Antibody Fv design against 3-methylmercaptopropionyl-CoA ligase

The target was a bacterial 3-methylmercaptopropionyl-CoA ligase, possibly a single domain of the enzyme.

Target sequence: MIISGGENVYSAEVELALLKHPDIAMAAVVGAPDEKWGERVTALIVPKQGAALTEGEIQSHCRELLAGYKVPKTVLFEAALPLTPSGKVQKGPLRERLRHQ

Starting Fv: VH: EVQLQESGPSLVKPSQTLSLTCSVTGDSITDWDWSWIRKFPGNKLEYMGYIDDDGTTSYHPSLKSRISITRDTSKNQHYLQLSSVTTEDTATYYCANGPLWYWGEGTLVTVSA VL: DIVLTQSPATLSVTPGDSVSLSCRASQSSGVYFHWYQQKSHESPRLLIKYISERASGIPSRFSGSGSGTDFTLSINSVETEDFGMYFCQQNKKGLYTFGGGTKLEIK

Co-folded model of the target and the binder:
Amino acid sequence: MIISGGENVYSAEVELALLKHPDIAMAAVVGAPDEKWGERVTALIVPKQGAALTEGEIQSHCRELLAGYKVPKTVLFEAALPLTPSGKVQKGPLRERLRHQ
Amino acid sequence: EVQLQESGPSLVKPSQTLSLTCSVTGDSITDWDWSWIRKFPGNKLEYMGYIDDDGTTSYHPSLKSRISITRDTSKNQHYLQLSSVTTEDTATYYCANGPLWYWGEGTLVTVSA
Amino acid sequence: DIVLTQSPATLSVTPGDSVSLSCRASQSSGVYFHWYQQKSHESPRLLIKYISERASGIPSRFSGSGSGTDFTLSINSVETEDFGMYFCQQNKKGLYTFGGGTKLEIK
Repeated sequence: MIISGGENVYSAEVELALLKHPDIAMAAVVGAPDEKWGERVTALIVPKQGAALTEGEIQSHCRELLAGYKVPKTVLFEAALPLTPSGKVQKGPLRERLRHQ
Repeated sequence: EVQLQESGPSLVKPSQTLSLTCSVTGDSITDWDWSWIRKFPGNKLEYMGYIDDDGTTSYHPSLKSRISITRDTSKNQHYLQLSSVTTEDTATYYCANGPLWYWGEGTLVTVSA
Repeated sequence: DIVLTQSPATLSVTPGDSVSLSCRASQSSGVYFHWYQQKSHESPRLLIKYISERASGIPSRFSGSGSGTDFTLSINSVETEDFGMYFCQQNKKGLYTFGGGTKLEIK
């Protein structure tokens, strides 16, 4: 659970909404520490091969499916993300990348 | 960045439990998944198992009856226990993060009477 | 489980030679295929992730290629510091697995 601007945001709900986009292959959502929000809702997206996606397009997609406070404030992109043996996306890479911002 | 260091006994007797600690610095263990790997004499690597960021574990099928991976978030450590060891468990043991990007230095454990 | 078969087992070369190391998978791991280097008395070091992406700090003389079940690690102009073991690894299906390794040694 992410607490952003005093609101509860469940990463699984945001991830499910992201994966409804036909050009998203994988998505992971975490809360990043943020002075304004407490936690900033942050998404990491692996586009499908050949897809061209922007942060604005991802946010617009989420705005159609989710309450505004649940929409990722930051969207990052990667070519691939590591999977656990059970097939879950490992969130360590996203967390590490956020520490370097 | 994240750094890992294995610790524990270098010699274990057959039928005993091998217990190793992985100490993590530079990051919280709740931010990553964690893996254990061993390297046998003769340079064969074997993935042993992992613990994910919510504490769920997954183990190599041949080790499943003998292995336990746990963590202590207050000490920023995770642990390997391997019970009922034999001389065939003699290996260098490594901890690593989930995707195997960062590895500890490794610790040789010899199983001998 | 996905079995990874590396060849050759040993590759003897002179510094300055260019070499290719092969890894064949029993079934596809998609892009979840990686290469590691391990020098004597050191831990494994990630060289190449996702078939062809060099890890941070890895010299450009290392490159990875392949698709499906056939993968290659290429070292252009081998340096003396490159001698050691090379392992392929996959982490897509269930159990993560490693190849048996290729030893790169001085001729």

The site comprised mainly a loop running from Ala79 to Gln90 and the following helix through Arg99. Antibody residues are labeled heavy or light and numbered sequentially along each chain. All structures and binding outcomes were computed, and none was checked by experiment.

The first trial put glycine in place of heavy Ser58, which rested against target Pro85. It came out ahead of the starting design in the prediction and became the parent, the design on which further changes were made. Gly58 had no lasting target contact, while heavy Glu1 no longer sat near the like-charged target Glu96. Reduced repulsion may have helped, but the local contacts did not explain the gain.

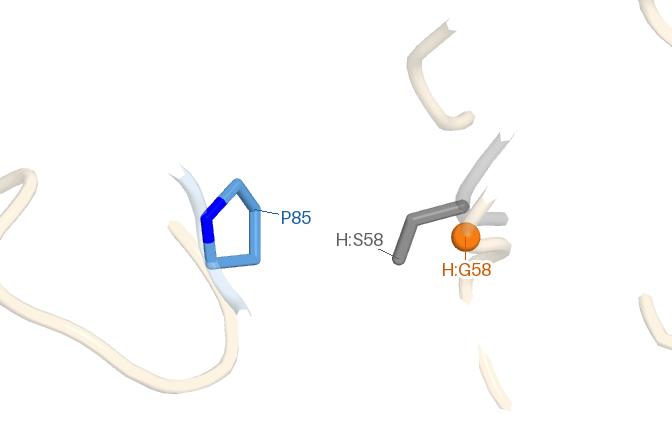
Glycine in place of heavy Ser58 near target Pro85, with the old side chain gray, the new residue orange and the target blue. Dashes in these pictures mark polar contacts in a single prediction; some don't hold up in repeat predictions, and the text doesn't count them.

The second trial placed threonine at heavy Pro99, a CDR-H3 residue lying against target Pro82. The prediction put it far behind the parent. Thr99 still touched Pro82 and added a backbone hydrogen bond to target Gln90, but heavy Asp53 lost its salt bridge to target Arg95, and heavy Tyr102 its hydrogen bond to target Glu96. These losses may have outweighed the local gain in this parent.

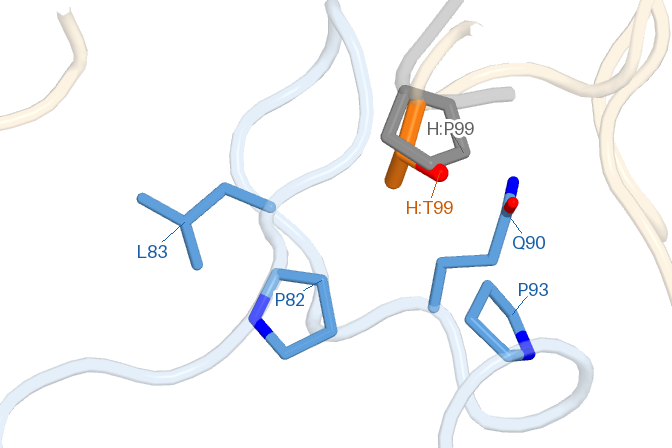
Threonine in place of heavy Pro99, with target Pro82, Leu83, Gln90 and Pro93.

The third trial combined aspartate at heavy Pro99 with glutamate in place of heavy Asp27, the salt-bridge partner of target Arg99. The pair fell far behind in the prediction. Glu27 kept the bridge but approached target Glu96, and Asp99 traded the Pro82 contact for a backbone hydrogen bond to target Gln90. Charge repulsion and poorer packing were both plausible costs.

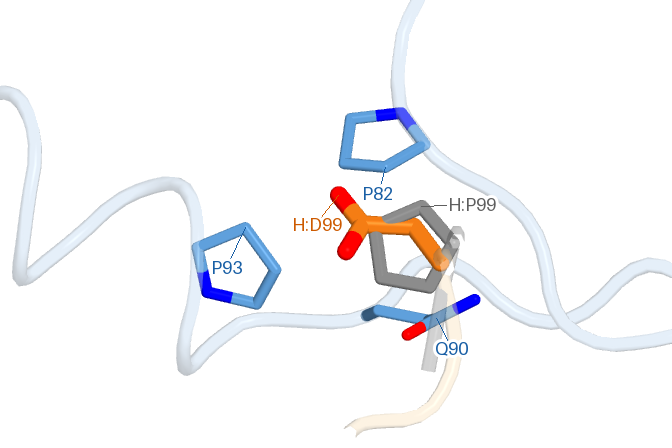
Aspartate in place of heavy Pro99, with target Pro82, Gln90 and Pro93.

In the fourth trial, glutamate replaced heavy Trp101, which leaned on target Pro93. Predicted binding dropped far behind the parent's. Glu101 only grazed target Pro82 and Pro93, and light Tyr96 lost its hydrogen bond to target Gln90. A charged side chain was probably a poor substitute for a broad ring over proline's nonpolar surface.

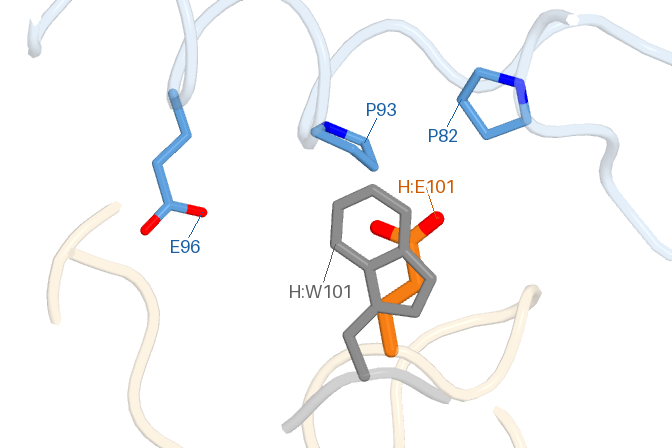
Glutamate in place of heavy Trp101, with target Pro82, Pro93 and Glu96.

The fifth trial put glutamate at heavy Asp31 and Asp52, and arginine at heavy Trp32. On the target, Asp31 had contacted Arg95, Asp52 had paired with Lys88, and Trp32 had covered Gly92, Pro93 and Glu96. The variant came out far behind in the prediction. Glu52 kept its salt bridge and added hydrogen bonds to target Thr84 and Ser86, but Glu31 hardly reached the target and Arg32 found no stable partner. Lost packing on the helix likely mattered, though no change was tested alone.

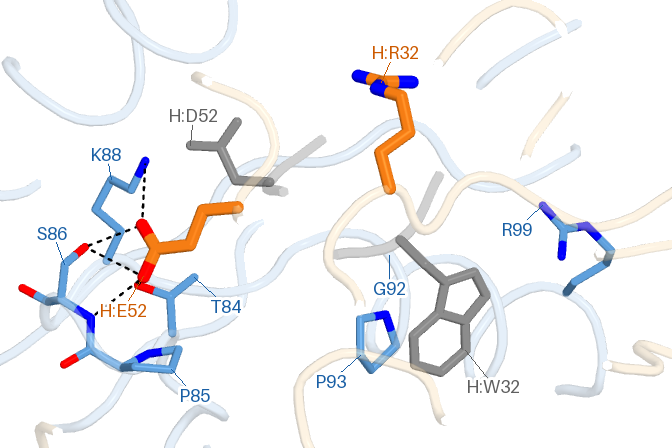
Glutamate at heavy Asp52 and arginine at heavy Trp32, with target Thr84, Ser86, Lys88, Gly92 and Pro93.

The sixth trial tried leucine in place of heavy Pro99, beside target Pro82. It trailed the parent by a wide margin in the prediction. Leu99 touched target Pro82 and Gln90, but heavy Asp27 and Asp31 let go of target Arg99 and Arg95, respectively. The larger side chain may have shifted the heavy chain against the helix.

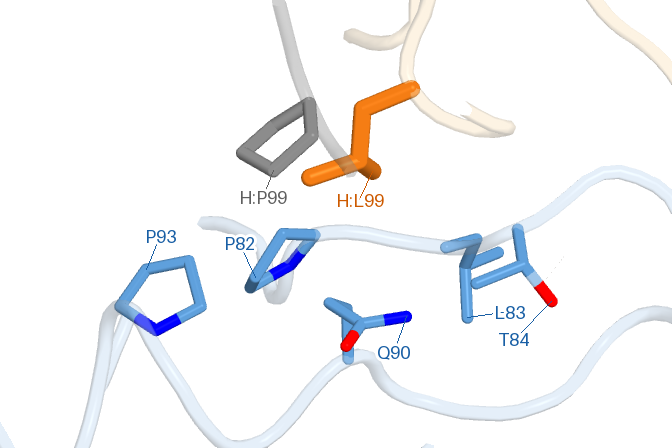
Leucine in place of heavy Pro99, with target Pro82, Gln90 and Pro93.

The seventh trial put leucine in place of light Val31, which just brushed target Ala80, and glycine in place of light Lys92, which had no consistent contact. This pair came out ahead in the prediction and was carried forward. Leu31 settled against target Ala79 and Ala80, and light Tyr32 also gained Ala80, while Gly92 stayed off the target. Heavy Pro99 shifted from target Pro82 to Pro93. Leucine's longer nonpolar reach plausibly suited the alanines, although the glycine could also have contributed.

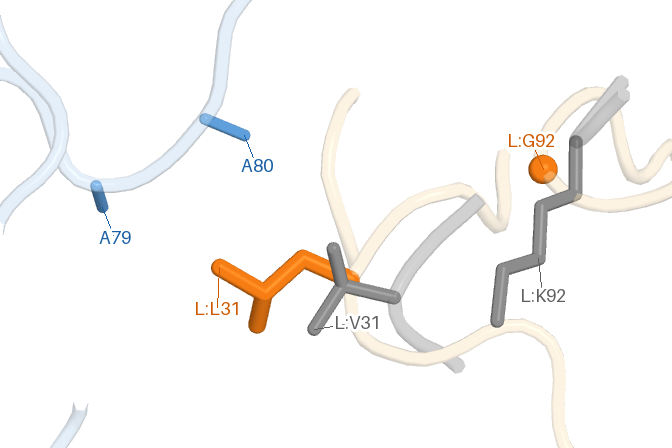
Leucine at light Val31 and glycine at light Lys92, with target Ala79 and Ala80.

The eighth trial introduced threonine at heavy Pro99, tyrosine at heavy Trp101 and serine at light Arg54. Both heavy residues had touched target Pro93, whereas the arginine had no regular partner. The prediction left this combination far behind. Thr99 met target Pro82, and both it and heavy Gly98 made backbone hydrogen bonds to target Gln90, but Tyr101 held no contact. Uncovering Pro93 was a likely cost.

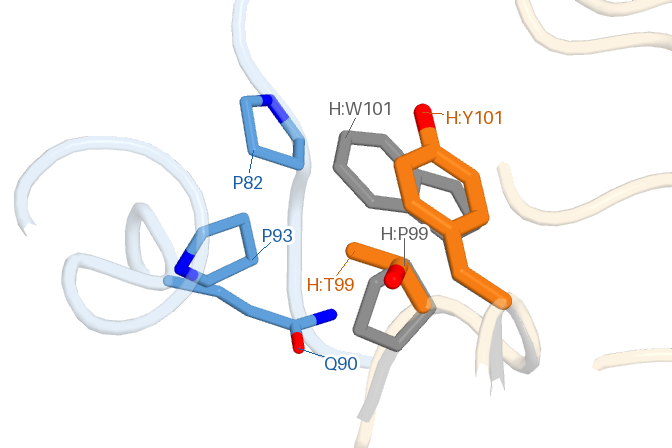
Threonine at heavy Pro99 and tyrosine at heavy Trp101, with target Pro82, Gln90 and Pro93.

The ninth trial put serine in place of light Asn91, which skimmed target Leu83. It finished about level in the prediction, and the parent was kept. Ser91 touched Leu83 just as faintly, suggesting that the two small polar residues served similarly.

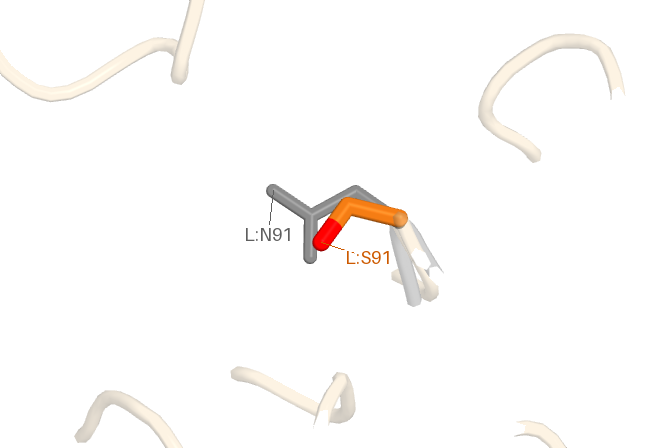
Serine in place of light Asn91, with no target residue near enough to show.

The tenth trial brought together threonine at heavy Pro99 and serine at light Arg54 and Asn91. Of the old residues, only the proline had a firm contact, with target Pro93. The combination came out ahead in the prediction and became the parent. Thr99 lay against target Pro82 and Gln90 and, along with heavy Gly98, made a backbone hydrogen bond to Gln90. Neither serine added contacts. Unlike in the eighth trial, heavy Trp101 still covered Pro93, which may have let the new bonds pay off, though light position 91 also differed. Given the second trial too, any benefit of threonine appeared to depend on its surroundings.

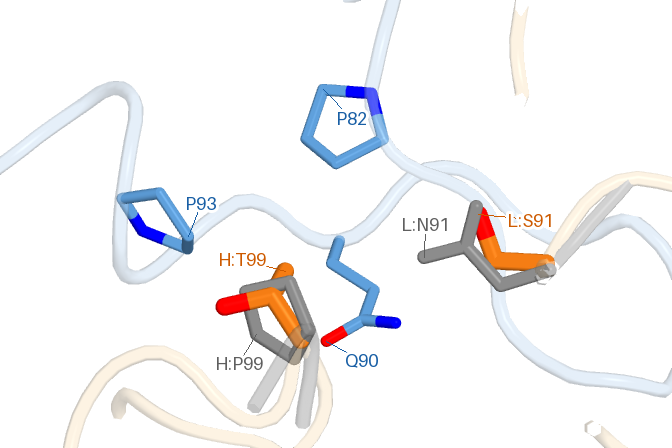
Threonine at heavy Pro99 and serine at light Asn91, with target Pro82, Gln90 and Pro93.

The eleventh trial put phenylalanine at heavy Tyr50 and light Tyr96, and isoleucine at heavy Tyr102. The first two had flanked target Pro85, with Tyr96 also hydrogen bonding to target Gln90 and the Leu83 backbone, while Tyr102 had bonded to target Glu96. The prediction was roughly a tie, so the parent stood. Both phenylalanines stayed on Pro85, Phe96 also met target Thr84, and Ile102 had no persistent contact. The tyrosines' hydrogen bonds were gone, suggesting that ring packing mattered more.

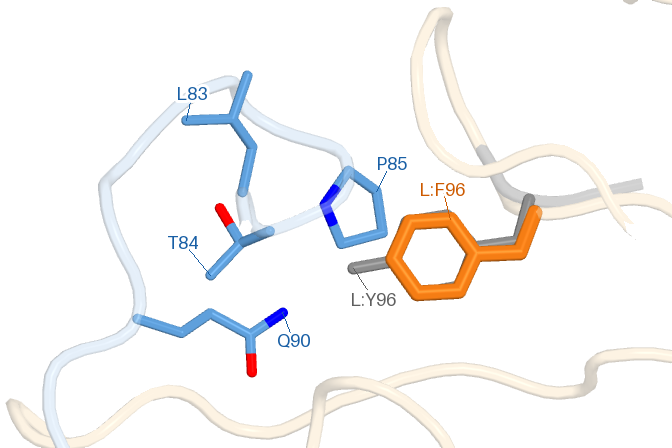
Phenylalanine in place of light Tyr96, with target Leu83, Thr84, Pro85 and Gln90.

In the twelfth trial, leucine replaced light Tyr96, the partner of target Leu83, Pro85 and Gln90. It landed far behind in the prediction. The complex could not be modeled reliably, so its contacts were unknown. Since phenylalanine had been tolerated, the position probably needed an aromatic ring.

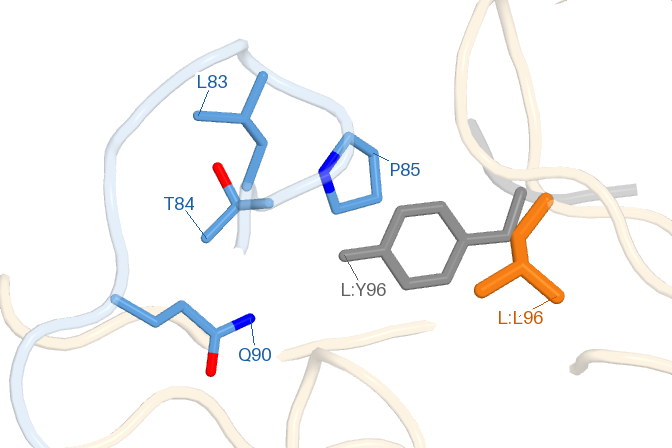
Leucine in place of light Tyr96, with target Leu83, Thr84, Pro85 and Gln90.

The thirteenth trial put isoleucine at light Leu31, which covered target Ala79 and Ala80, and leucine at light Gly94, which lightly touched target Pro85. The variant was predicted far behind the parent, and its placement on the target was uncertain. Branching near the backbone at position 31 or added bulk at 94 might have disturbed the loops, but no contacts were available to tell.

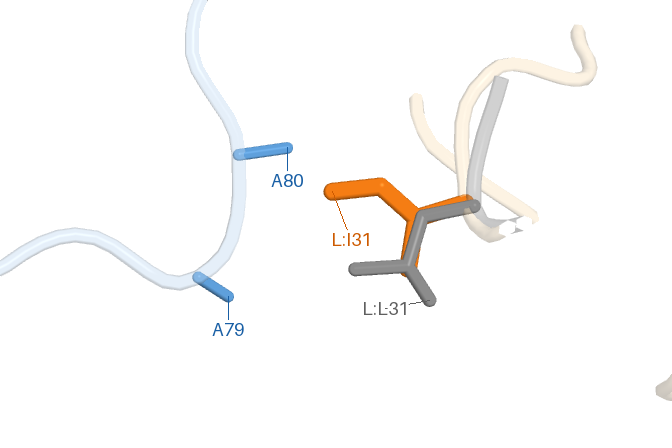
Isoleucine in place of light Leu31, overlaid on the parent's pose, with target Ala79 and Ala80.

The fourteenth trial paired asparagine at heavy Asp31 with proline at heavy Tyr102. The old residues had hydrogen bonded to target Arg95 and Glu96, respectively. This design came out behind in the prediction. Asn31 made only glancing contacts, Pro102 held none, and heavy Trp101 slipped off target Pro93. Proline may have bent CDR-H3, and removing a negative charge near Arg95 may have added to the cost.

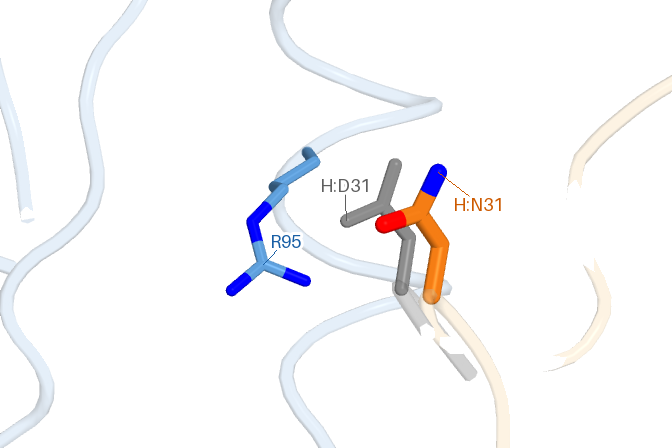
Asparagine in place of heavy Asp31, with target Arg95.

The fifteenth trial placed valine at heavy Thr99, arginine at light Tyr32 and aspartate at light Tyr50. On the target, Thr99 had met Pro82 and Gln90, Tyr32 had spanned Ala80, Leu81 and Leu83, and Tyr50 had touched Ala80. The prediction placed it behind the parent. Val99 kept the backbone bond to Gln90, but the charged replacements made little contact, and light Leu31 lost target Ala79 and Ala80. Charges probably suited this nonpolar stretch poorly.

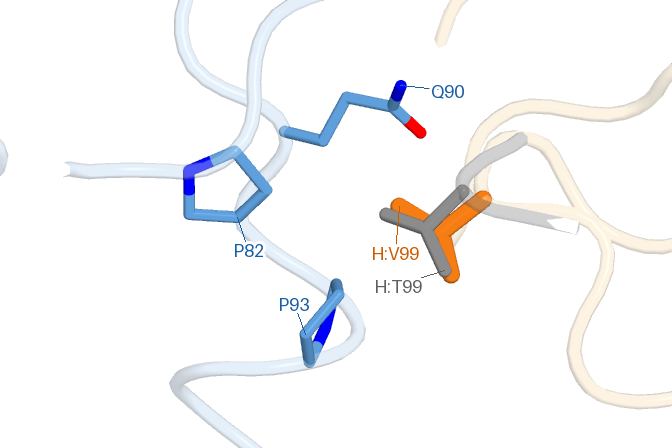
Valine in place of heavy Thr99, with target Pro82, Gln90 and Pro93.

The best design was that of the tenth trial, far ahead of the start in the prediction and with a confidently modeled interface. It carried heavy Gly58 and Thr99, and light Leu31, Ser54, Ser91 and Gly92.

Final Fv: VH: EVQLQESGPSLVKPSQTLSLTCSVTGDSITDWDWSWIRKFPGNKLEYMGYIDDDGTTGYHPSLKSRISITRDTSKNQHYLQLSSVTTEDTATYYCANGTLWYWGEGTLVTVSA VL: DIVLTQSPATLSVTPGDSVSLSCRASQSSGLYFHWYQQKSHESPRLLIKYISESASGIPSRFSGSGSGTDFTLSINSVETEDFGMYFCQQSGKGLYTFGGGTKLEIK

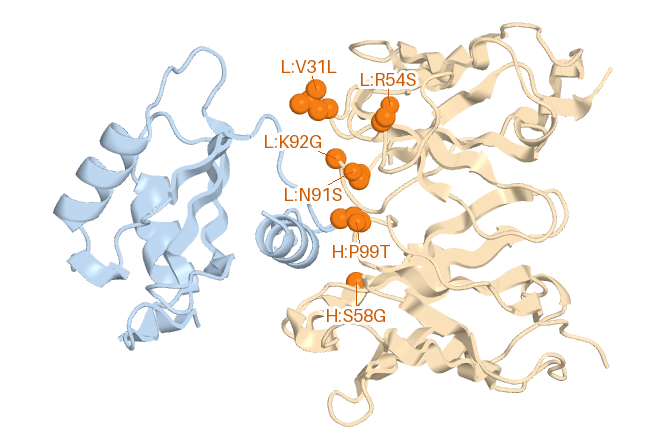
The final complex, with the target pale blue, the antibody pale orange and the side chains that differ from the start as orange spheres.

Overall, the predictions favored aromatic rings on the target's prolines: heavy Trp32 and Trp101 at Pro93, and tyrosine or phenylalanine at heavy 50 and light 96 beside Pro85. They favored uncharged cover over target Ala79 to Leu83 from light Leu31, Tyr32 and Tyr50. The best design also kept acidic partners for the target's basic residues, with heavy Asp52, Asp53 and Asp54 at Lys88 and heavy Asp27 at Arg99. Backbone hydrogen bonds joined heavy Asp31 to target Arg95, and heavy Gly98 and Thr99 to target Gln90, although threonine was favored in only one combination. The predictions argued against glutamate at heavy 101 and leucine at heavy 99 or light 96 and, less directly, against swapping other interface rings for charged side chains.